The target, UPF0235 protein YM304_42320 from Ilumatobacter: MAASDWWSATETGITMSIRATPGAKQSAVMEVGPDHVRIRLAARAVEGQANAALVAFVAKLCGVRKSAVTIRRGETSRIKLVAVDGIDAPPPTLT

The starting binder, a nanobody of 118 residues: QVQLQESGGGLVQAGGSLRLSCAASGTTVSTSQSGWYRQAPGKEREFVATITRRGRTNYADSVKGRFTISRDNAKNTVYLQMNSLKPEDTAVYYCAVNDLGRSRKAYWGQGTQVTVSS

The two are predicted to dock like this:
């Protein structure tokens, strides 16, 4: 039994479960785990700054505009449910 | 056995055009998300363009207005039309296909070299 638990299709795109860690020198994907993708962010651990950096990084990673990326759940938690509209699947570099 | 075979690369002068093809077998492009990625020497592989199952396209900012991704479902082939080429477009171009019902991982082609001279 092998299934991806970290992303799902939606009517308009996908959602991804992301664990985001601020305070890095450069934003990067650290690990693709079974339950979430771990991303470090070049942003301070200040409310709003980390979320904005995550949106920008995910938009670039997926090739979409920032407006297509929304944090749906977990804006104040370590594991966030991030929606990306306009794609069917995550970037192939994560799969 | 999924196979993706890229073709259409080559040497072209700046301002010129090339059309890349990605012929797929063992997977169906009309029900997959397909895309083009590129890698210049010493750099990370970067996103160029995608086309979704329903035909929605997305482009990297650096290629918008110059490149067009498309597909021919009858030929099971994905294309990248590249116009107004610049030396900065020089890279190995890779096709990737995500067969959403078959595998968690995308399938990759072996790449085709595009070289743009000034």
């Amino acid at each position: 039994m092998a299934a991806s638990d970290w992303w799902s299709a939606t009517e308009t795109g996908i959602t991804m479960s992301i664990r985001a860690t601020p305070g890095a020198k450069q934003s990067a994907v650290m690990e693709v785990g079974p339950d979430h993708v771990r991303i470090r962010l070049a942003a301070r651990a200040v409310e709003g700054q980390a979320n904005a950096a995550l949106v920008a990084f995910v938009a670039k990673l997926c090739g979409v505009r920032k407006s297509a990326v929304t944090i749906r759940r977990g804006e104040t938690s370590r594991i966030k449910l991030v929606a990306v509209d306009g794609i069917d699947a995550p970037p192939p570099t994560l799969t | 056995q999924v196979q993706l075979q890229e073709s259409g690369g080559g040497l072209v002068q700046a301002g010129g055009s090339l059309r890349l093809s990605c012929a797929a077998s063992g997977t169906t492009v009309s029900t997959s998300q397909s895309g083009w990625y590129r890698q210049a020497p010493g750099k990370e592989r970067e996103f160029v363009a995608t086309i979704t199952r329903r035909g929605r396209t997305n482009y990297a900012d650096s290629v918008k207005g110059r490149f067009t991704i498309s597909r021919d479902n009858a030929k099971n082939t994905v294309y990248l039309q590249m116009n107004s080429l610049k030396p900065e477009d020089t890279a190995v171009y890779y096709c990737a296909v995500n067969d959403l019902g078959r595998s968690r991982k995308a399938y990759w082609g072996q790449g085709t070299q595009v070289t743009v001279s000034s």

The site lies mainly on the target's C-terminal stretch, a loop from Gly86 to Pro91 that leads into helical Pro92 and Thr93 and ends at Thr95. The binder's Gln33, in CDR1, hydrogen-bonds to the backbone of target Asp88 and Ala89. From CDR2, Arg53 forms a salt bridge with that aspartate and Asn58 bonds to the backbone of target Gly86. CDR3 lies along the same stretch, while framework Tyr37 and Trp108 rest against target Pro92.

Numbering is sequential along each chain and follows no antibody scheme; residues belong to the binder unless assigned to the target. All structures and changes in binding described here are computed, not measured. Each trial is compared with the parent sequence, the best design up to that point.

## Trial 1: positions 33, 53 and 98

With asparagine in place of Gln33 and tyrosine in place of both Arg53 and Asn98, predicted binding is greatly reduced. No reliable pose emerges. The original residues all meet target Asp88 or Ala89, so a shorter amide and a lost positive charge may loosen the hold on this loop, but the three replacements cannot be judged separately.

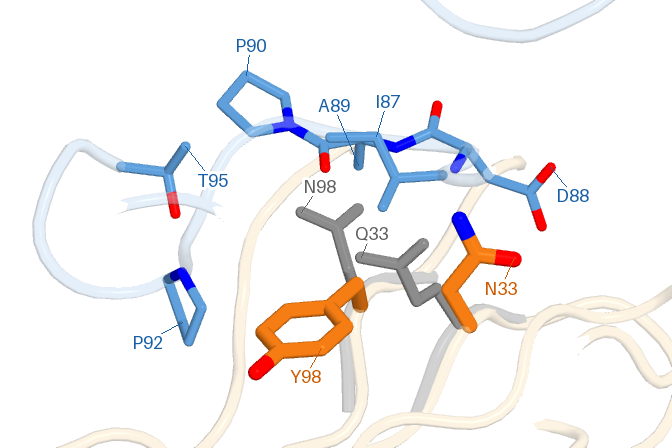
Tyr98 and Asn33, laid onto the parent pose near target Asp88, Ala89 and Pro90, with old side chains gray, new ones orange and target residues blue. Only one of the repeated predictions is pictured each time, with dashes for its possible hydrogen bonds; the text follows the consensus of the predictions, so the two can differ.

## Trial 2: position 104

Introduced into CDR3, lysine in place of Arg104 is a neutral change for predicted binding. The arginine only grazes target Ser4 and Thr95. Lysine bonds to the backbone of target Ser4 and Trp7 and lies against the tryptophan, yet these additions bring no evident benefit, and Arg104 stays.

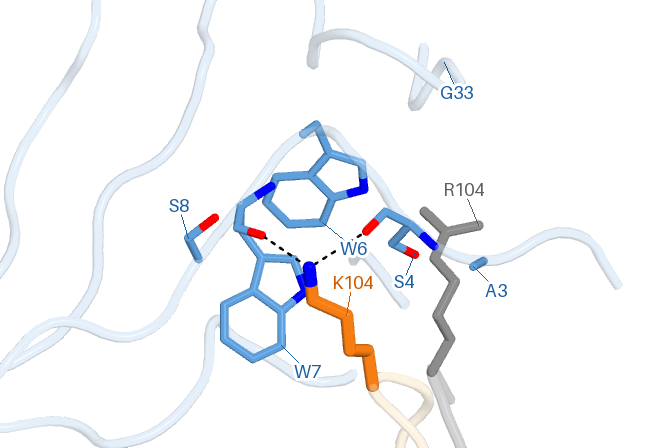
Lysine in place of Arg104, with target Ser4 and Trp7.

## Trial 3: position 98

The mutant with tyrosine in place of Asn98 looks like an improvement in predicted binding. Asparagine at this CDR3 position rests only on target Ala89. Tyrosine hydrogen-bonds to target Trp7 and packs against it and target Ala89, Pro90 and Thr95; Ala106 also gains packing on that threonine. The longer side chain probably helps by spanning both ends of the target chain. Tyr98 enters the parent sequence.

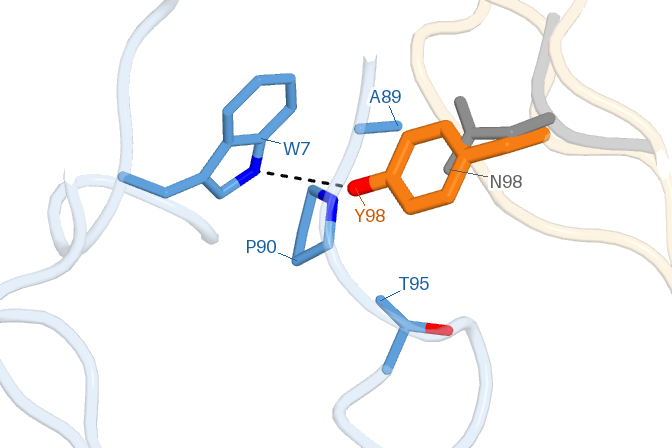
Tyrosine in place of Asn98, with target Trp7, Ala89, Pro90 and Thr95.

## Trial 4: positions 54 and 106

Tyrosine in place of Arg54, with isoleucine in place of Ala106, counts as a heavy loss for predicted binding. The complex cannot be modelled with confidence. Arg54 hardly reaches target Asp88, whereas Ala106 sits against target Pro92 and Thr95. A branched side chain may crowd that close fit, although the tyrosine could also be responsible.

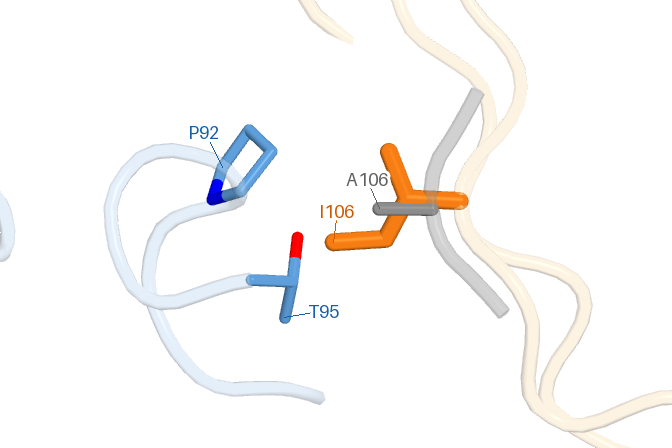
Isoleucine in place of Ala106, with target Pro92 and Thr95.

## Trial 5: position 103

Following the introduction of leucine in place of Ser103, predicted binding is essentially unaltered. Neither side chain makes lasting contact with the target from this part of CDR3, so the added hydrophobic surface apparently goes unused. The parent sequence keeps serine.

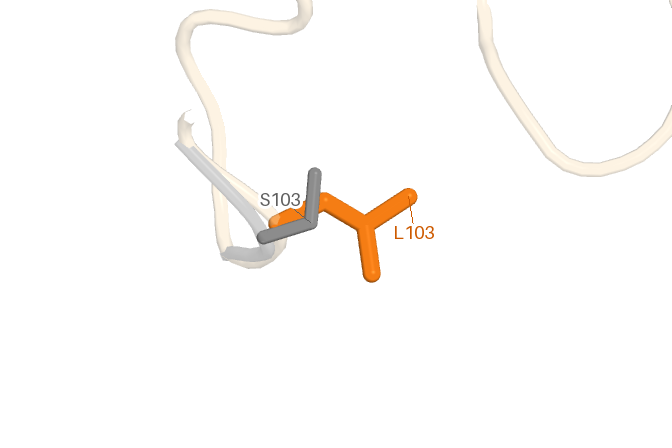
Leucine in place of Ser103, with no target residue near enough to draw.

## Trial 6: positions 58 and 100

Introduced together, aspartates in place of Asn58 and Leu100 are a severe setback for predicted binding. The variant has no dependable pose. In the parent, Asn58 bonds to the backbone of target Gly86 and Leu100 packs on target Asp88. Aspartate lacks the amide's hydrogen-bond donor, and at position 100 it would bring like charges together; either effect could contribute.

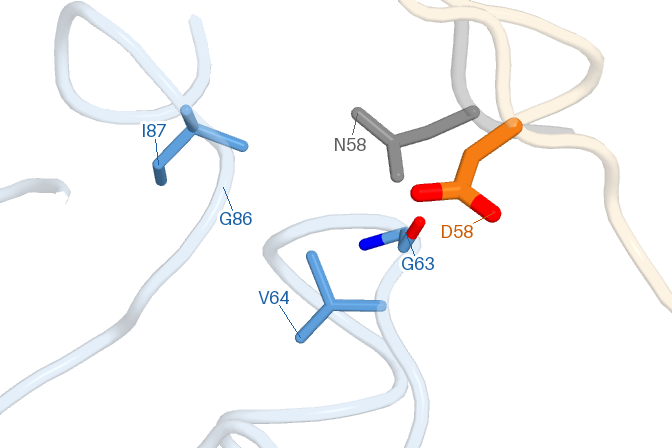
Aspartate in place of Asn58, with target Val64, Gly86 and Ile87.

## Trial 7: positions 54, 58 and 98

The mutant with threonine in place of Arg54, aspartate in place of Asn58 and arginine in place of Tyr98 looks like a long step backward in predicted binding. Its placement on the target is uncertain. Both the bond to target Gly86 and the tyrosine's broad packing are at stake. Asp58 now appears in two poor variants, but never alone.

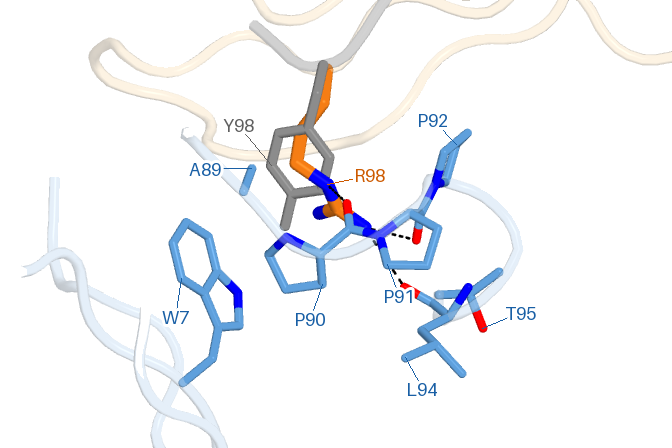
Arginine in place of Tyr98, with target Trp7, Ala89, Pro90 and Thr95.

## Trial 8: position 104

Glycine in place of Arg104 counts as neutral for predicted binding. The arginine's faint touch on target Trp7 disappears, Ala106 loses its packing on target Thr95, and Leu100 gains packing on target Ala89. As in the lysine trial, this side chain seems to matter little. The parent sequence is unchanged.

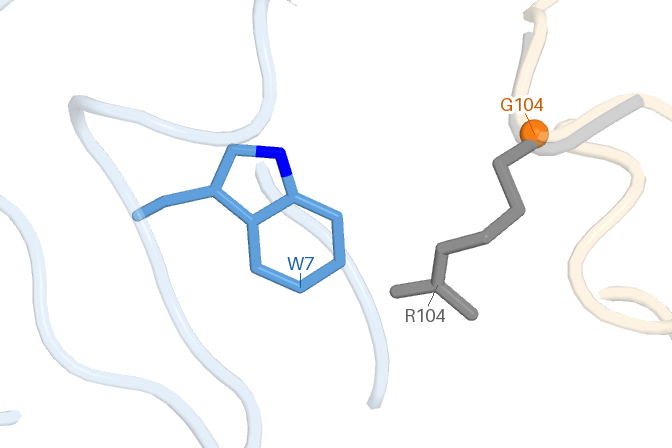
Glycine in place of Arg104, with target Trp7.

## Trial 9: position 58

With arginine in place of Asn58, predicted binding is reduced. Arginine reaches target Val64 but gives up the hydrogen bond to the backbone of target Gly86, and Thr52 loses its packing on target Ile87. The inference is that a compact donor suits this spot better than a long, flexible one.

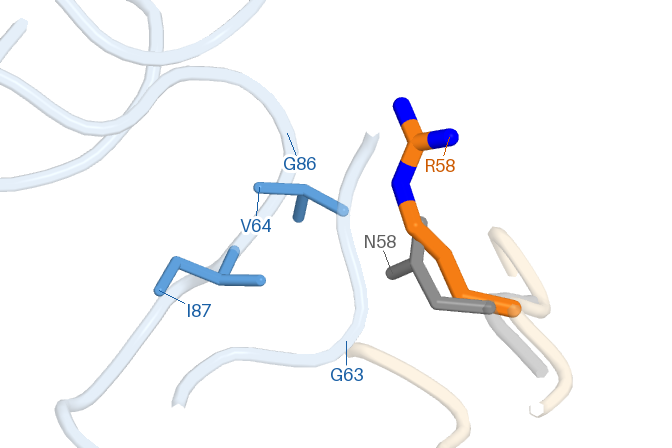
Arginine in place of Asn58, with target Val64, Gly86 and Ile87.

## Trial 10: positions 53 and 98

Introduced as a pair, asparagine in place of Arg53 and serine in place of Tyr98 are a setback for predicted binding. Asn53 keeps the main-chain bond to target Asp88 but loses the salt bridge and packing. Serine merely brushes target Ala89, Pro90 and Pro92 and misses target Trp7. Gln33 and Ala106 also lose packing. Both shorter side chains thin the interface, and either may account for the decline.

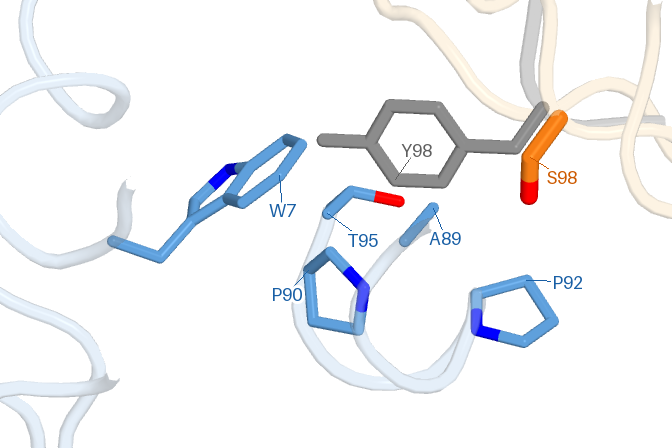
Serine in place of Tyr98, with target Trp7, Ala89, Pro90 and Pro92.

## Trial 11: positions 98, 102 and 105

The mutant with asparagine in place of Tyr98, lysine in place of Arg102 and arginine in place of Lys105 looks like a step backward in predicted binding. Positions 102 and 105 have no persistent contact before or after. Asn98 again packs only on target Ala89, undoing the gains of trial 3, which makes it the likely cause.

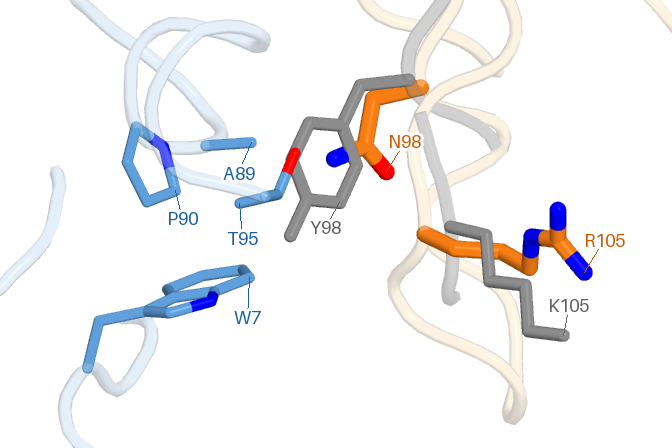
Asparagine in place of Tyr98 and arginine in place of Lys105, with target Trp7, Ala89, Pro90 and Thr95.

## Trial 12: positions 53, 54 and 96

Proline in place of Arg53, lysine in place of Arg54 and serine in place of Ala96 together count as neutral for predicted binding. Proline packs on target Asp88 but can supply neither a backbone NH nor a charge. Arg56 takes over the salt bridge and bonds to the backbone of target Thr12, which may compensate. Lys54 remains peripheral, and Ser96 rests on target Pro92 as alanine does. None is carried forward.

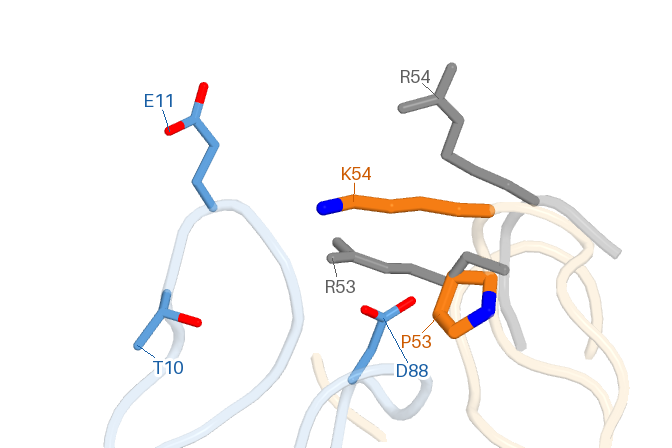
Proline in place of Arg53 and lysine in place of Arg54, with target Glu11 and Asp88.

## Trial 13: positions 31, 33 and 98

With aspartate in place of Thr31, isoleucine in place of Gln33 and asparagine in place of Tyr98, predicted binding falls sharply. No convincing pose is found. Thr31 has no steady contact to lose, but isoleucine cannot reproduce the glutamine's hydrogen bonds to target Asp88 and Ala89. That probably compounds the cost of giving up tyrosine.

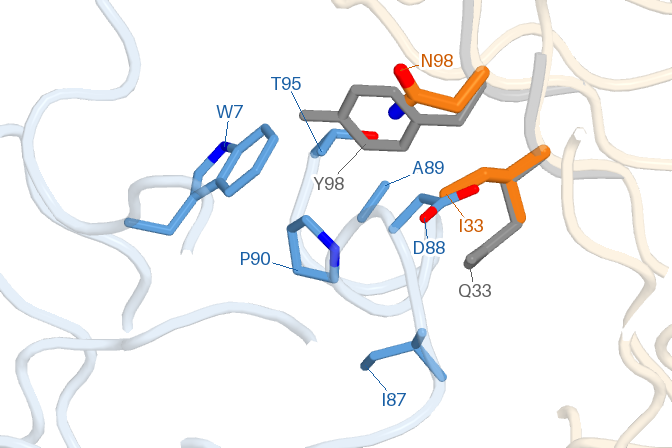
Asn98 and Ile33, laid onto the parent pose near target Trp7, Asp88 and Ala89.

## Trial 14: position 100

Introduced alone, glutamate in place of Leu100 is a setback for predicted binding. Leucine packs on target Asp88, whereas glutamate only skims target Trp7; Ala106 also loses its packing on target Thr95. Repulsion between carboxylates is a plausible reason, consistent with the aspartate tried here in trial 6.

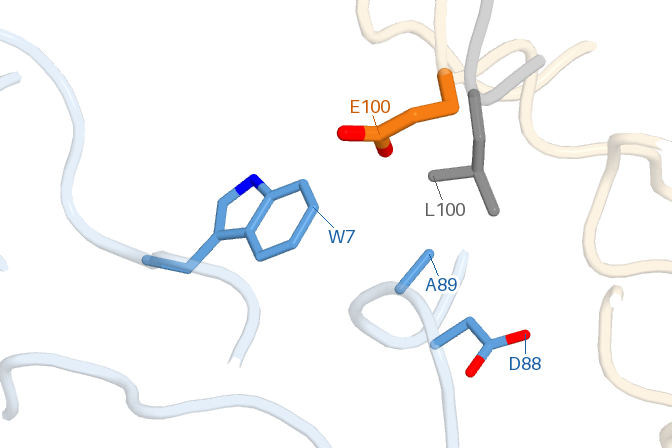
Glutamate in place of Leu100, with target Trp7, Asp88 and Ala89.

## Trial 15: positions 98 and 104

The mutant with glutamine in place of Tyr98 and glycine in place of Arg104 looks like an improvement in predicted binding. Glutamine gives up target Trp7 but bonds to the backbone of target Pro90 and to target Thr95, and packs on target Pro92. The Gly104 backbone also bonds to that threonine. The gain comes although Arg53 loses its salt bridge and packing, and Ala106 its packing on target Thr95.

Gly104 alone is neutral, which points to glutamine or to the pairing. One methylene longer than asparagine, glutamine seems to reach partners that the shorter amide cannot. Both replacements join the parent sequence.

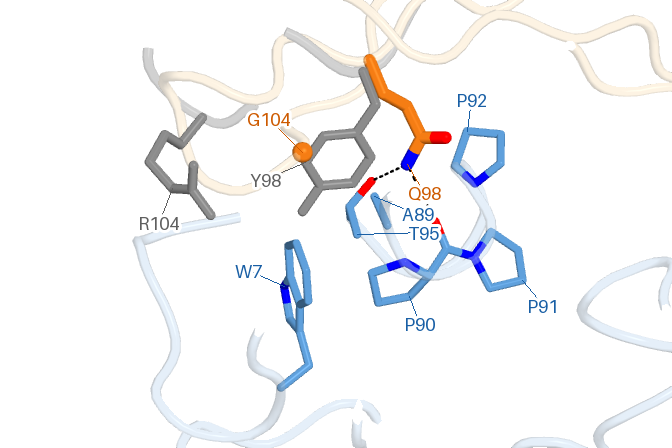
Glutamine in place of Tyr98 and glycine in place of Arg104, with target Pro90, Pro92 and Thr95.

## Trial 16: positions 33, 53 and 105

Aspartate in place of Gln33, threonine in place of Arg53 and serine in place of Lys105 amount to a major loss for predicted binding. The model settles on no trustworthy arrangement. Lys105 scarcely meets target Thr95, and Arg53 now bonds only through its main chain. Suspicion therefore falls on Asp33, which exchanges a hydrogen-bonding amide for a negative charge beside target Asp88.

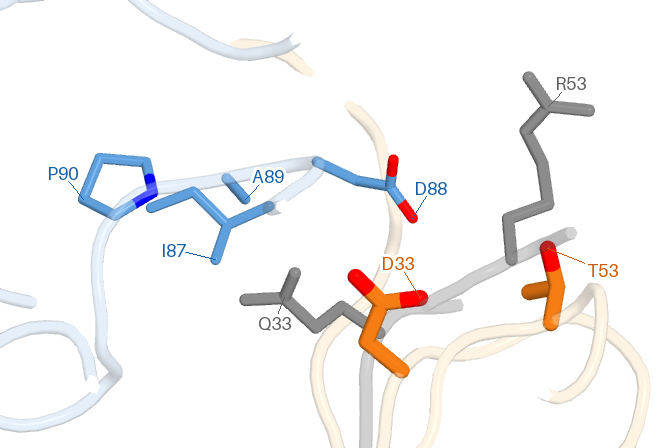
Aspartate in place of Gln33 and threonine in place of Arg53, with target Asp88 and Ala89.

## Trial 17: positions 52, 58 and 103

With isoleucine in place of Thr52, histidine in place of Asn58 and leucine in place of Ser103, predicted binding is enhanced. Isoleucine packs on target Asp88 as threonine does. Histidine preserves the backbone bond to target Gly86 and adds ring packing there and on target Val64, though Arg56 loses its packing on the glycine. Leu103, without a partner in trial 5, now rests on target Ala3 and Ser4, where serine had only grazed target Trp7 and Thr95. The credit cannot be divided, and all three are carried forward.

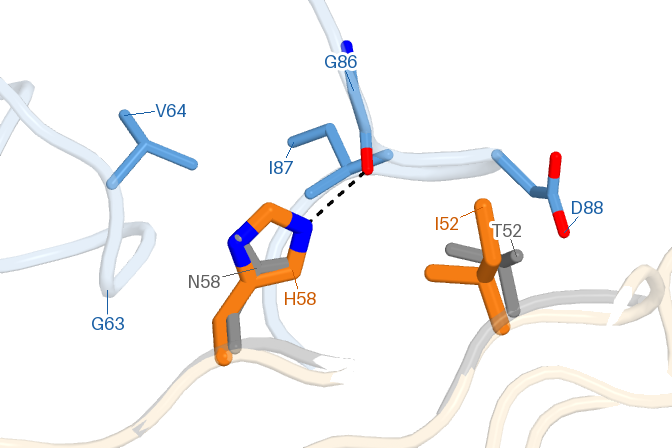
Histidine in place of Asn58 and isoleucine in place of Thr52, with target Val64, Gly86 and Asp88.

## Trial 18: positions 52, 103 and 105

Introduced together, leucine in place of Ile52, aspartate in place of Leu103 and glutamine in place of Lys105 are a large setback for predicted binding. Leu52 adds packing on target Ile87, and Arg53 regains its salt bridge. However, positions 103 and 105 fall out of contact, His58 loses packing on target Gly86, and both Gln98 and Gly104 lose their bonds to target Thr95. The loosening of CDR3 probably outweighs the gains.

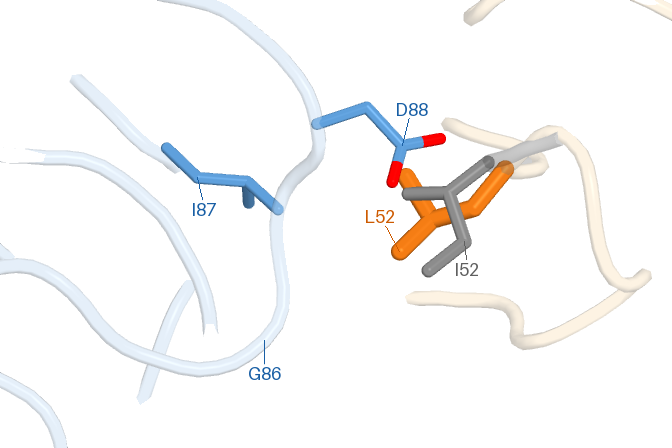
Leucine in place of Ile52, with target Gly86, Ile87 and Asp88.

## The resulting design

The best design is that of trial 17, carrying Ile52, His58, Gln98, Leu103 and Gly104. It is predicted to bind far better than the starting nanobody, with a confidently modelled interface.

Its sequence: QVQLQESGGGLVQAGGSLRLSCAASGTTVSTSQSGWYRQAPGKEREFVATIIRRGRTHYADSVKGRFTISRDNAKNTVYLQMNSLKPEDTAVYYCAVQDLGRLGKAYWGQGTQVTVSS

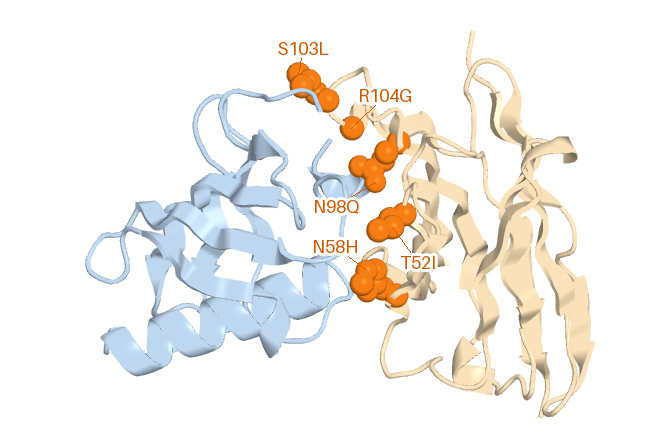
The final complex, with the target pale blue, the binder pale orange and side chains that differ from the start as orange spheres.

## What the target asks of a binder

The predictions favor uncharged hydrogen-bonding groups that reach the backbone of the target's C-terminal loop. Gln33 serves target Asp88 and Ala89, and every variant replacing it fares badly, though always alongside other replacements. Position 58 suits a compact donor for target Gly86, with histidine adding packing. Position 98 needs both reach and hydrogen bonding: tyrosine outperforms asparagine, and glutamine paired with Gly104 does better still, engaging target Pro90 and Thr95.

Nonpolar packing surrounds these bonds. Ile52 and Leu100 flank target Asp88, Phe47 meets target Gly63, and Leu103 covers target Ala3 and Ser4. Tyr37, Trp108 and the small Ala96 and Ala106 enclose target Pro92. A salt bridge from Arg53 appears dispensable.

The predictions disfavor arginine at 58, short side chains at 98 and, more tentatively, bulk at 106. They also disfavor added acidic residues, most clearly at 100 beside target Asp88; aspartates at 31, 33, 58 and 103 accompany large losses but are never tested alone.